# Reading a nanobody interface on a haloarchaeal Hsp20, change by change

The target is the molecular chaperone Hsp20 from Halobacteria, possibly one domain of it; the binder is a 116-residue nanobody.

Target sequence: MIRELGRSLGNAVLEQVGRTSSRIQERKPLPVDLLESDEAHLAVFDAPGATSSDIQVRFVDGEIQVRIDRFRDFYEEHEMRLPGRGLSLDGSVALPDGAAADPEAATATLASNGTLRVRVPKRDEATGAAATGTDEQIETESESESEPEPEPAGSDDGAADADSDDSADSDE
Starting binder: QVQLVESGGGLVQPGGRLRLSCAASGFDNNGYKSQWYRQSPGTERELVAAISGGDSGTDYGDSVKGRFTISRDNAKTTVYLEMNSLKPEDTATYYCSANYNFEDYWGRGTQVTVSS

Modelled complex:
Amino acid sequence: MIRELGRSLGNAVLEQVGRTSSRIQERKPLPVDLLESDEAHLAVFDAPGATSSDIQVRFVDGEIQVRIDRFRDFYEEHEMRLPGRGLSLDGSVALPDGAAADPEAATATLASNGTLRVRVPKRDEATGAAATGTDEQIETESESESEPEPEPAGSDDGAADADSDDSADSDE
Amino acid sequence: QVQLVESGGGLVQPGGRLRLSCAASGFDNNGYKSQWYRQSPGTERELVAAISGGDSGTDYGDSVKGRFTISRDNAKTTVYLEMNSLKPEDTATYYCSANYNFEDYWGRGTQVTVSS
């Protein structure tokens, strides 16, 4: 009887530790790297355990913003003891001051390893207004979403959906 | 403009069952997380159940696991909460929620009362 009560209290403590850990994770920003080329800025976010439908990406006021709303799967014959994974996660990164961004041409790609790549092309005519006051939603695509059907005759057109083809447009 | 409207609440005896519905309108993308929360007077709003927008992932609060089931009919953009083996402690206002375009949307709530 006392041992059974001790086990119940131990399970309750473990569950509370898990819920606390989950809330702590949800308050921390997603880790992000910001990279730059002559043509674009590239933000690389951790997006662990998410599908593309779990992810929202936008560009607001010179900042790339990401929100993830992921789920715990059901595992048959297993009982939750420590619900320690956060489910609602956020991240953001500001572009450098004076960056001329073209968020309408921006892309977001979720790799199968759980990294989210958000590419924001640069704009040739830099104005202070271009990076501020802009609000653009960016569709997230899964990198492994390629169809097994034959690529169209424009396979370079199908590959032209590739995120790096617009480099030539930036040179203009 | 997104709207969420709950229905199906009511008075039920202990051990009974109810089915709540959350009808969504104004969504132009069918890939968002939907949730049921509940709140009793003097308590914090608590997560009851959640369902993925794209994949069929689900999650449940510990107190309702095994008794409640969340589901979705994407053709109607309606989310359901099937509640079985209802207890007096399930008495609360039940809210539907969705996360769409970085915005949290809430319904007005529907009352569930479990009493003899």

Numbering simply runs along each chain as shown. Structures and verdicts alike are computed, not measured: each effect is judged from a modelled complex and how good its interface looks.

The site centres on target strand residues Ile55 to Arg58 and Gln65 to Asp69, plus a loop carrying Phe71 and Arg72. In the starting model, binder Phe102 (CDR3) lies across both strands, touching target Gln56, Val57, Arg58, Gln65, Val66 and Arg67. Binder Lys33 (CDR1), Ala50 and Ser52 (both CDR2) contact target Phe71. Binder Asp59 and Asp104 form salt bridges with target Arg72 and Arg67. Each round below starts from the best design so far, the template.

## 1. Gly53, Gly57 and Thr58 in CDR2

The changes are p.Gly53Asp + p.Gly57Ala + p.Thr58Ile. In the template, Gly53 has no steady target contact, Gly57 grazes target Phe71, and Thr58 grazes target Phe71 and Arg72.

For the binder in complex with the target, the triple variant is predicted to be an affinity-reducing change, so the template stays. The model gives no trustworthy placement for the new side chains. One possible factor is that isoleucine gives up threonine's polar group beside charged target Arg72.

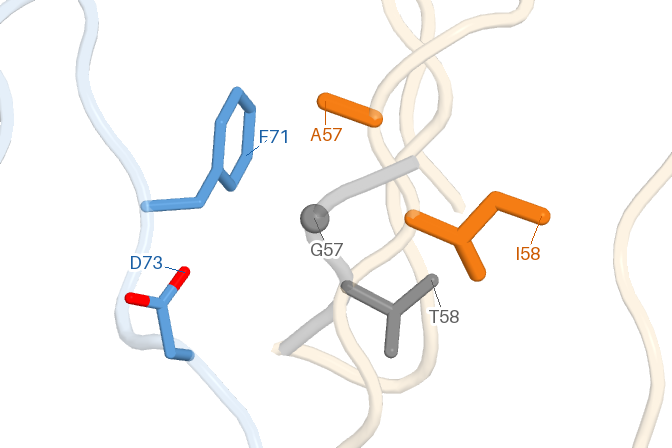
Close-up of p.Thr58Ile and p.Gly57Ala near target Phe71 and Asp73, with old side chains gray, new ones orange and target residues blue. Each close-up shows one of several predicted models, with close polar atoms joined by dashes; the text counts only contacts that most of the models share.

## 2. Gly31, Gly57, Tyr100 and Asn101

This round combines p.Gly31Asn + p.Gly57Lys + p.Tyr100Pro + p.Asn101Asp, spanning all three CDRs. Gly31 touches nothing steadily, Gly57 grazes target Phe71, Tyr100 grazes target Gln56, and the backbone of Asn101 hydrogen-bonds target Gln56.

Logged p.Gly31Asn + p.Gly57Lys + p.Tyr100Pro + p.Asn101Asp. Predicted affinity for the target: improved. All four changes enter the template. Lys57 now pairs with target Asp54, hydrogen-bonds target Thr51 and lies against target Phe71. A positive charge facing an acidic residue plausibly helps, though the four changes can't be separated.

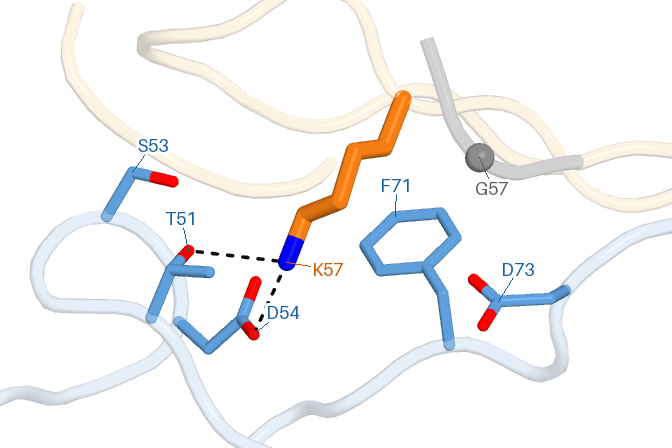
Close-up of p.Gly57Lys with target Thr51, Ser53, Asp54, Phe71 and Asp73.

## 3. Lys57 and Asp59 in CDR2

Here p.Lys57Leu + p.Asp59Trp replaces two charged residues with hydrophobic ones. Lys57 holds the contacts just described, and Asp59 now rests against target Phe71.

p.Lys57Leu + p.Asp59Trp on the target: probable impairment, by prediction. The template is kept. No reliable pose emerges, so new contacts can't be read. Leucine cannot replace lysine's charge opposite target Asp54, which is a likely part of the loss.

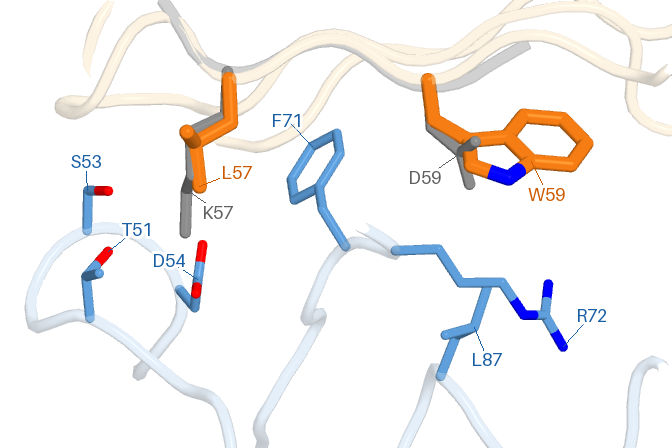
Close-up of p.Lys57Leu and p.Asp59Trp, laid onto the earlier design's pose, near target Thr51, Ser53, Asp54, Phe71, Arg72 and Leu87.

## 4. Ala50, Ser52, Asn99 and Phe102

The changes are p.Ala50Tyr + p.Ser52Asn + p.Asn99Asp + p.Phe102Tyr. Ala50 and Ser52 sit against target Phe71. Asn99 hydrogen-bonds target Gln56 through its backbone and also bonds target Asp69. Phe102 covers the two strands.

Scoring the quadruple variant suggests much poorer binding to the target, and the template stands. The model no longer places the binder with confidence. Asp99 would bring a negative charge towards target Asp69, a plausible source of repulsion, but four simultaneous changes hide the main culprit.

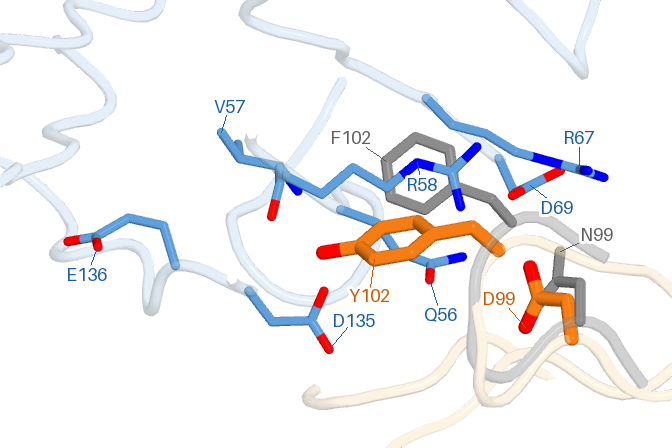
Close-up of p.Phe102Tyr and p.Asn99Asp, laid onto the earlier design's pose, near target Gln56, Val57, Arg58, Arg67, Asp69, Asp135 and Glu136.

## 5. Thr58 and Phe102

This round tries p.Thr58Tyr + p.Phe102Asp. Thr58 only grazes target Phe71, whereas Phe102 has the broadest contact in the binder.

After p.Thr58Tyr + p.Phe102Asp, the binder is predicted to hold on to the target far more loosely than the template does, so neither change is kept. The pose is again unreliable. Aspartate is smaller and charged, so it probably cannot replace the broad nonpolar cover of phenylalanine.

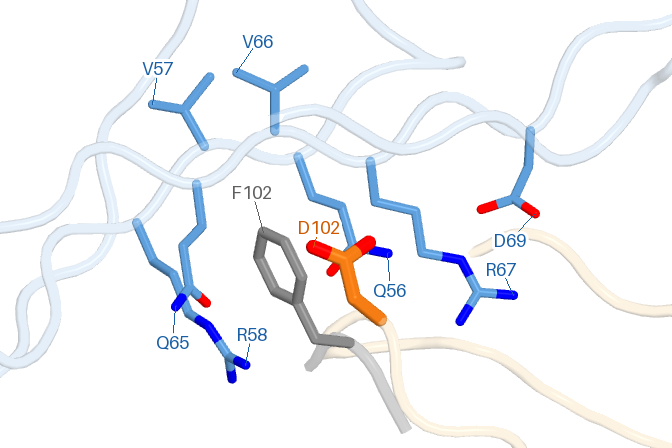
Close-up of p.Phe102Asp, laid onto the earlier design's pose, near target Gln56, Val57, Arg58, Gln65, Val66, Arg67 and Asp69.

## 6. Gly54 and Asn99

The changes are p.Gly54Asp + p.Asn99Ser. Gly54 (CDR2) grazes target Ser53; Asn99 (CDR3) bonds target Gln56 and Asp69.

The predicted affinity of the p.Gly54Asp + p.Asn99Ser variant, set against the template, comes out ahead, and both changes are carried forward. Asp54 hydrogen-bonds target Ser53 and rests on it. Ser99 keeps the backbone bond to target Gln56 but bonds target Arg67 instead of Asp69. Asp54 supplies a polar side chain that glycine lacks, a reasonable explanation for some of the gain.

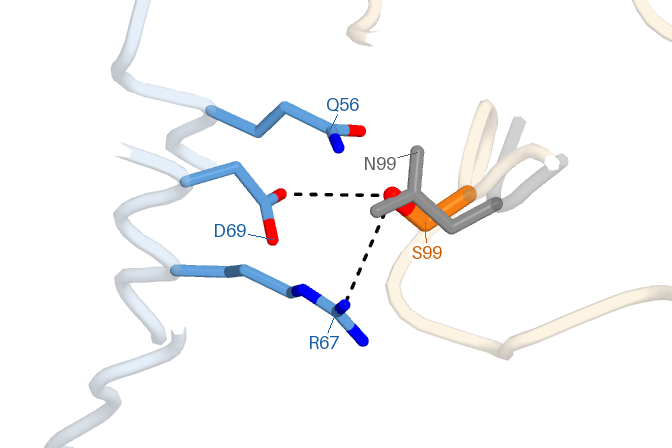
Close-up of p.Asn99Ser with target Gln56, Arg67 and Asp69.

## 7. Ile51, Ser52 and Pro100

Three modest swaps are combined: p.Ile51Val + p.Ser52Thr + p.Pro100Leu. Ile51 grazes target Phe71, Ser52 sits against it, and Pro100 grazes target Gln56.

For the binder in complex with the target, this variant is predicted to be a strongly affinity-reducing change. The template is unchanged. No dependable pose is available, and the old contacts don't explain so large a drop from such mild substitutions.

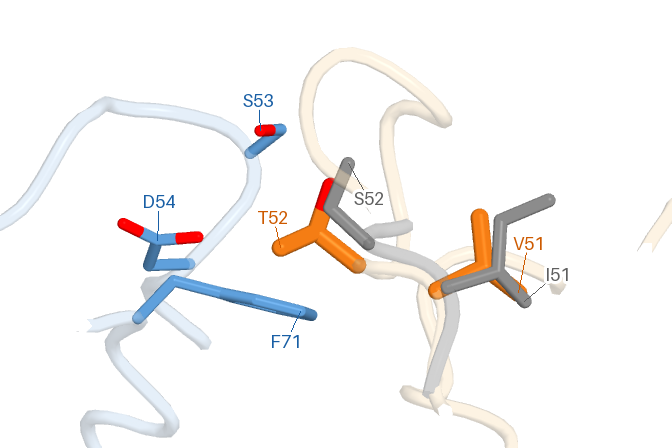
Close-up of p.Ser52Thr and p.Ile51Val, laid onto the earlier design's pose, near target Ser53, Asp54 and Phe71.

## 8. Asn29, Pro100, Asp101 and Glu103

The changes are p.Asn29Asp + p.Pro100Tyr + p.Asp101Asn + p.Glu103Asp. Asn29 hydrogen-bonds target Gln56, Pro100 grazes the same residue, the backbone of Asp101 bonds target Arg58, and Glu103 grazes target Arg67.

Logged p.Asn29Asp + p.Pro100Tyr + p.Asp101Asn + p.Glu103Asp. Predicted affinity for the target: much worsened. The template remains. The binder shifts, Asp29 and Asp103 lose steady contact, and the backbone of Asn101 bonds target Gln56 instead. The shorter Asp103 may simply fall short of target Arg67.

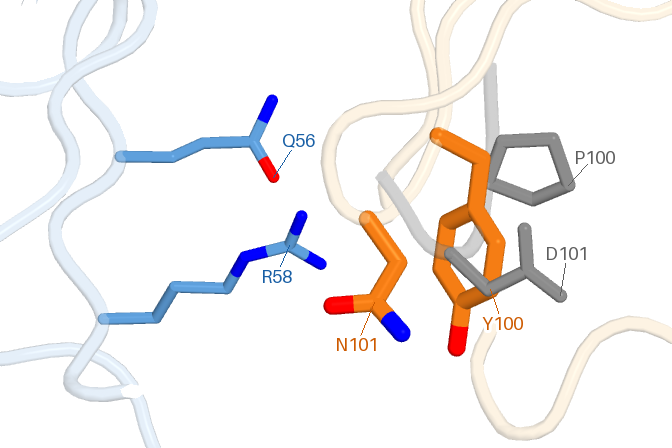
Close-up of p.Asp101Asn and p.Pro100Tyr near target Gln56 and Arg58, with the old binder laid onto the new pose.

## 9. Lys33 and Phe102

This round pairs p.Lys33Val + p.Phe102Trp. Lys33 lies against target Asp69 and Phe71; Phe102 covers the strands and bonds target Arg67 through its backbone.

p.Lys33Val + p.Phe102Trp on the target: probable impairment, and a large one in the model. Neither change is kept. Trp102 retains the old contacts and even adds a hydrogen bond to target Gln137, yet the pose shifts. Val33 reaches only target Phe71; losing a positive charge beside target Asp69 is a plausible cost.

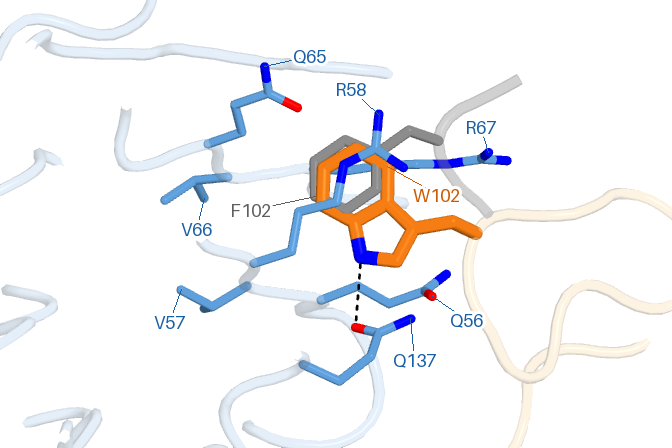
Close-up of p.Phe102Trp with target Gln56, Val57, Arg58, Gln65, Val66, Arg67 and Gln137.

## 10. Asp101 and Phe102

The neighbours change together: p.Asp101Trp + p.Phe102Leu. The backbone of Asp101 bonds target Arg58, and Phe102 still covers the strands.

Scoring p.Asp101Trp + p.Phe102Leu suggests far poorer binding to the target, so the template stays. Trp101 takes over much of the strand surface and hydrogen-bonds target Gln65, while Leu102 ends up against target Asp90. The pose moves and Asp54 loses target Ser53. A nonpolar leucine beside an acidic residue looks like a poor exchange.

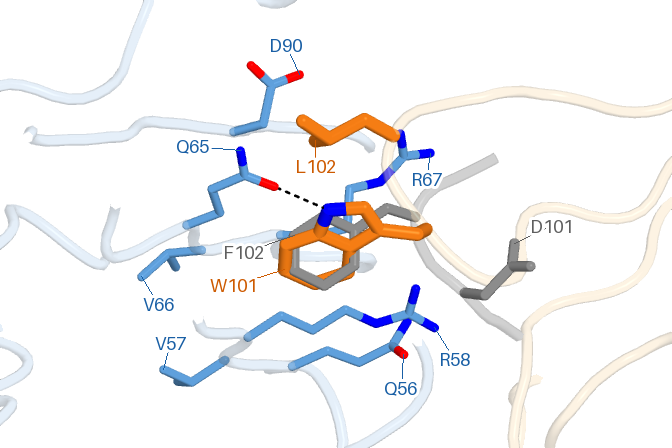
Close-up of p.Phe102Leu and p.Asp101Trp with target Gln56, Val57, Arg58, Gln65, Val66, Arg67 and Asp90.

## 11. Ile51, Ser99 and Phe102

The changes are p.Ile51Met + p.Ser99Ile + p.Phe102Gln. Ile51 grazes target Phe71, Ser99 bonds target Gln56 and Arg67, and Phe102 covers the strands.

After these three changes, the binder is predicted to hold on to the target much more loosely than the template does, and none is adopted. The pose is not reliable. Ile99 cannot make a side-chain hydrogen bond, and Gln102 gives up an aromatic ring; either could contribute.

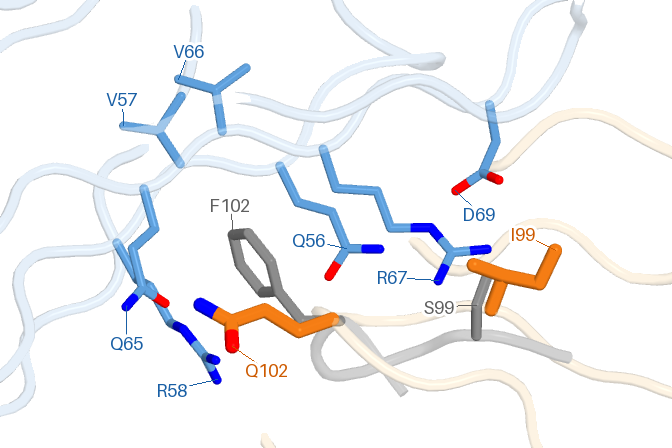
Close-up of p.Phe102Gln and p.Ser99Ile, laid onto the earlier design's pose, near target Gln56, Val57, Arg58, Gln65, Val66, Arg67 and Asp69.

## 12. Asp28, Gly53 and Asp55

This round makes p.Asp28Thr + p.Gly53Ala + p.Asp55Gly. Asp28 and Asp55 have no steady target contact, and Gly53 only grazes target Ser53.

The predicted affinity of the triple variant, set against the template, comes out ahead, so all three changes join it. Their own contacts hardly alter. Elsewhere, the backbones of Asp101 and Phe102 gain bonds to target Gln56, while Asp54 loses its bond to target Ser53. The direct contacts don't explain the gain.

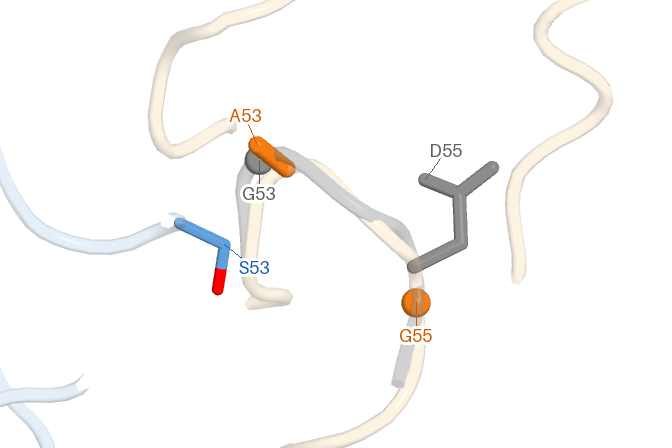
Close-up of p.Gly53Ala and p.Asp55Gly near target Ser53.

## 13. Lys33, Asp54 and Asp59

The changes are p.Lys33Val + p.Asp54Leu + p.Asp59Glu. Lys33 lies against target Asp69 and Phe71 and hydrogen-bonds the backbone of target Arg70. Asp54 grazes target Ser53, and Asp59 rests on target Phe71.

For the binder in complex with the target, this variant is predicted to be a strongly affinity-reducing change, and the template holds. Glu59 does gain a salt bridge with target Arg72, but the pose shifts and Leu54 has no steady contact. Valine's lack of charge and hydrogen-bonding ability at position 33 is a likely contributor.

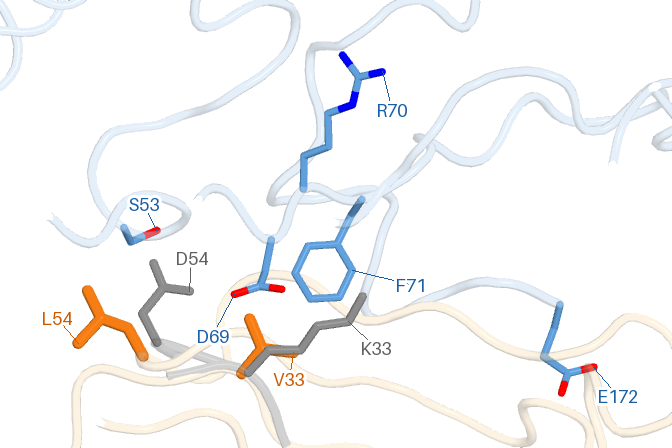
Close-up of p.Lys33Val and p.Asp54Leu with target Ser53, Asp69, Arg70, Phe71 and Glu172.

## 14. Ser52, Lys57 and Ser99

Here the changes are p.Ser52Arg + p.Lys57Tyr + p.Ser99Thr. Ser52 sits against target Phe71. Lys57 pairs with target Asp54, bonds target Thr51 and touches target Phe71. Ser99 bonds target Gln56 and Asp69.

Logged p.Ser52Arg + p.Lys57Tyr + p.Ser99Thr. Predicted affinity for the target: improved. All three changes enter the template. Arg52 takes over the salt bridge to target Asp54 and the bond to target Thr51. Tyr57 lies along target Phe71, Arg72 and Asp73 and bonds the backbones of target Arg72 and Phe74. Thr99 keeps both bonds and adds contact with target Arg67. Keeping the positive charge while adding an aromatic ring is a plausible benefit.

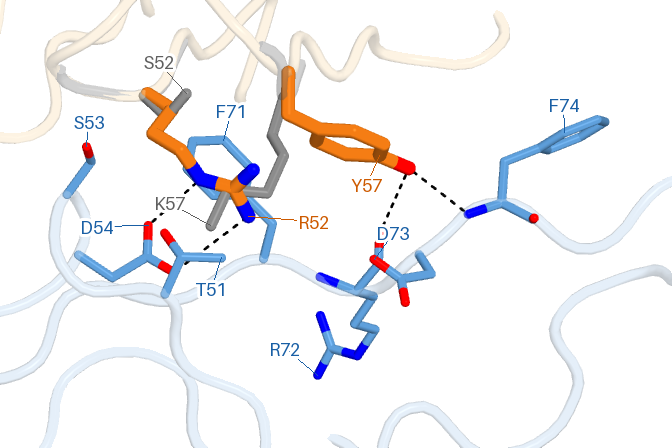
Close-up of p.Lys57Tyr and p.Ser52Arg with target Thr51, Ser53, Asp54, Phe71, Arg72, Asp73 and Phe74.

## 15. Asn31 and Phe102

The changes are p.Asn31Gly + p.Phe102Thr. Asn31 hydrogen-bonds the backbones of target Ser52 and Ile55 and rests on target Ser53. Phe102 covers the strands, its backbone bonding target Gln56 and Arg67.

p.Asn31Gly + p.Phe102Thr on the target: probable impairment, predicted to be large. The template is kept. No trustworthy pose results. Glycine has no side chain to make Asn31's bonds, and threonine is much smaller than phenylalanine, so both may matter.

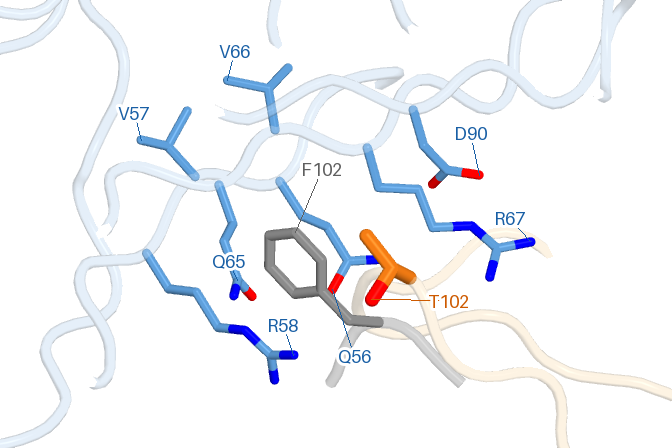
Close-up of p.Phe102Thr, laid onto the earlier design's pose, near target Gln56, Val57, Arg58, Gln65, Val66, Arg67 and Asp90.

## The best design and what this target wants

The best design is the template as it stands after round 14, predicted to bind far better than the start.

Final binder: QVQLVESGGGLVQPGGRLRLSCAASGFTNNNYKSQWYRQSPGTERELVAAIRADGSYTDYGDSVKGRFTISRDNAKTTVYLEMNSLKPEDTATYYCSATPDFEDYWGRGTQVTVSS

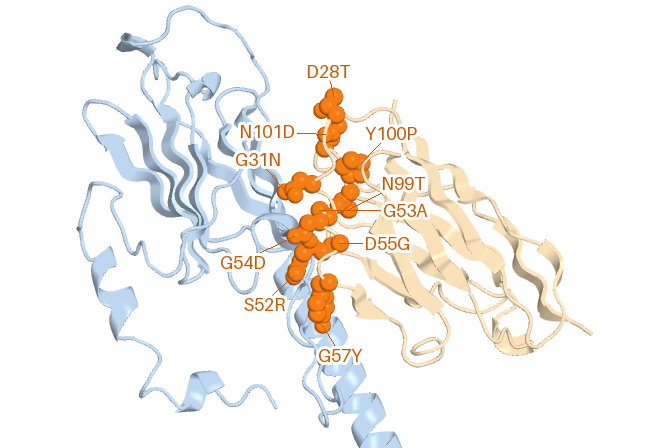
The whole final complex, with the target pale blue, the binder pale orange and the side chains that differ from the start shown as orange spheres.

The predictions favor phenylalanine at binder position 102, across the target's two strands. Tyrosine, aspartate, tryptophan, leucine, glutamine and threonine all fare far worse there, though always alongside other changes.

At position 99, small hydroxyl residues (serine, then threonine) appear in improved designs; aspartate and isoleucine appear in much weaker ones. Around target Asp54, a positive charge looks useful, first from Lys57 and later from Arg52. With Arg52 present, Tyr57 suits the target's Phe71 loop. Lys33 is worth keeping near target Asp69, since both rounds with valine there fall far behind. Asn31 and Asp54 offer polar contacts around target Ser53, and the untested Asp104 keeps its salt bridge with target Arg67.

What to avoid, on this evidence, is shrinking or charging position 102, adding negative charge at 99, or stripping polar groups from 31, 33 and 54. Every round combines changes, so these are informed leanings rather than isolated effects, and whether any of these designs really binds remains unknown.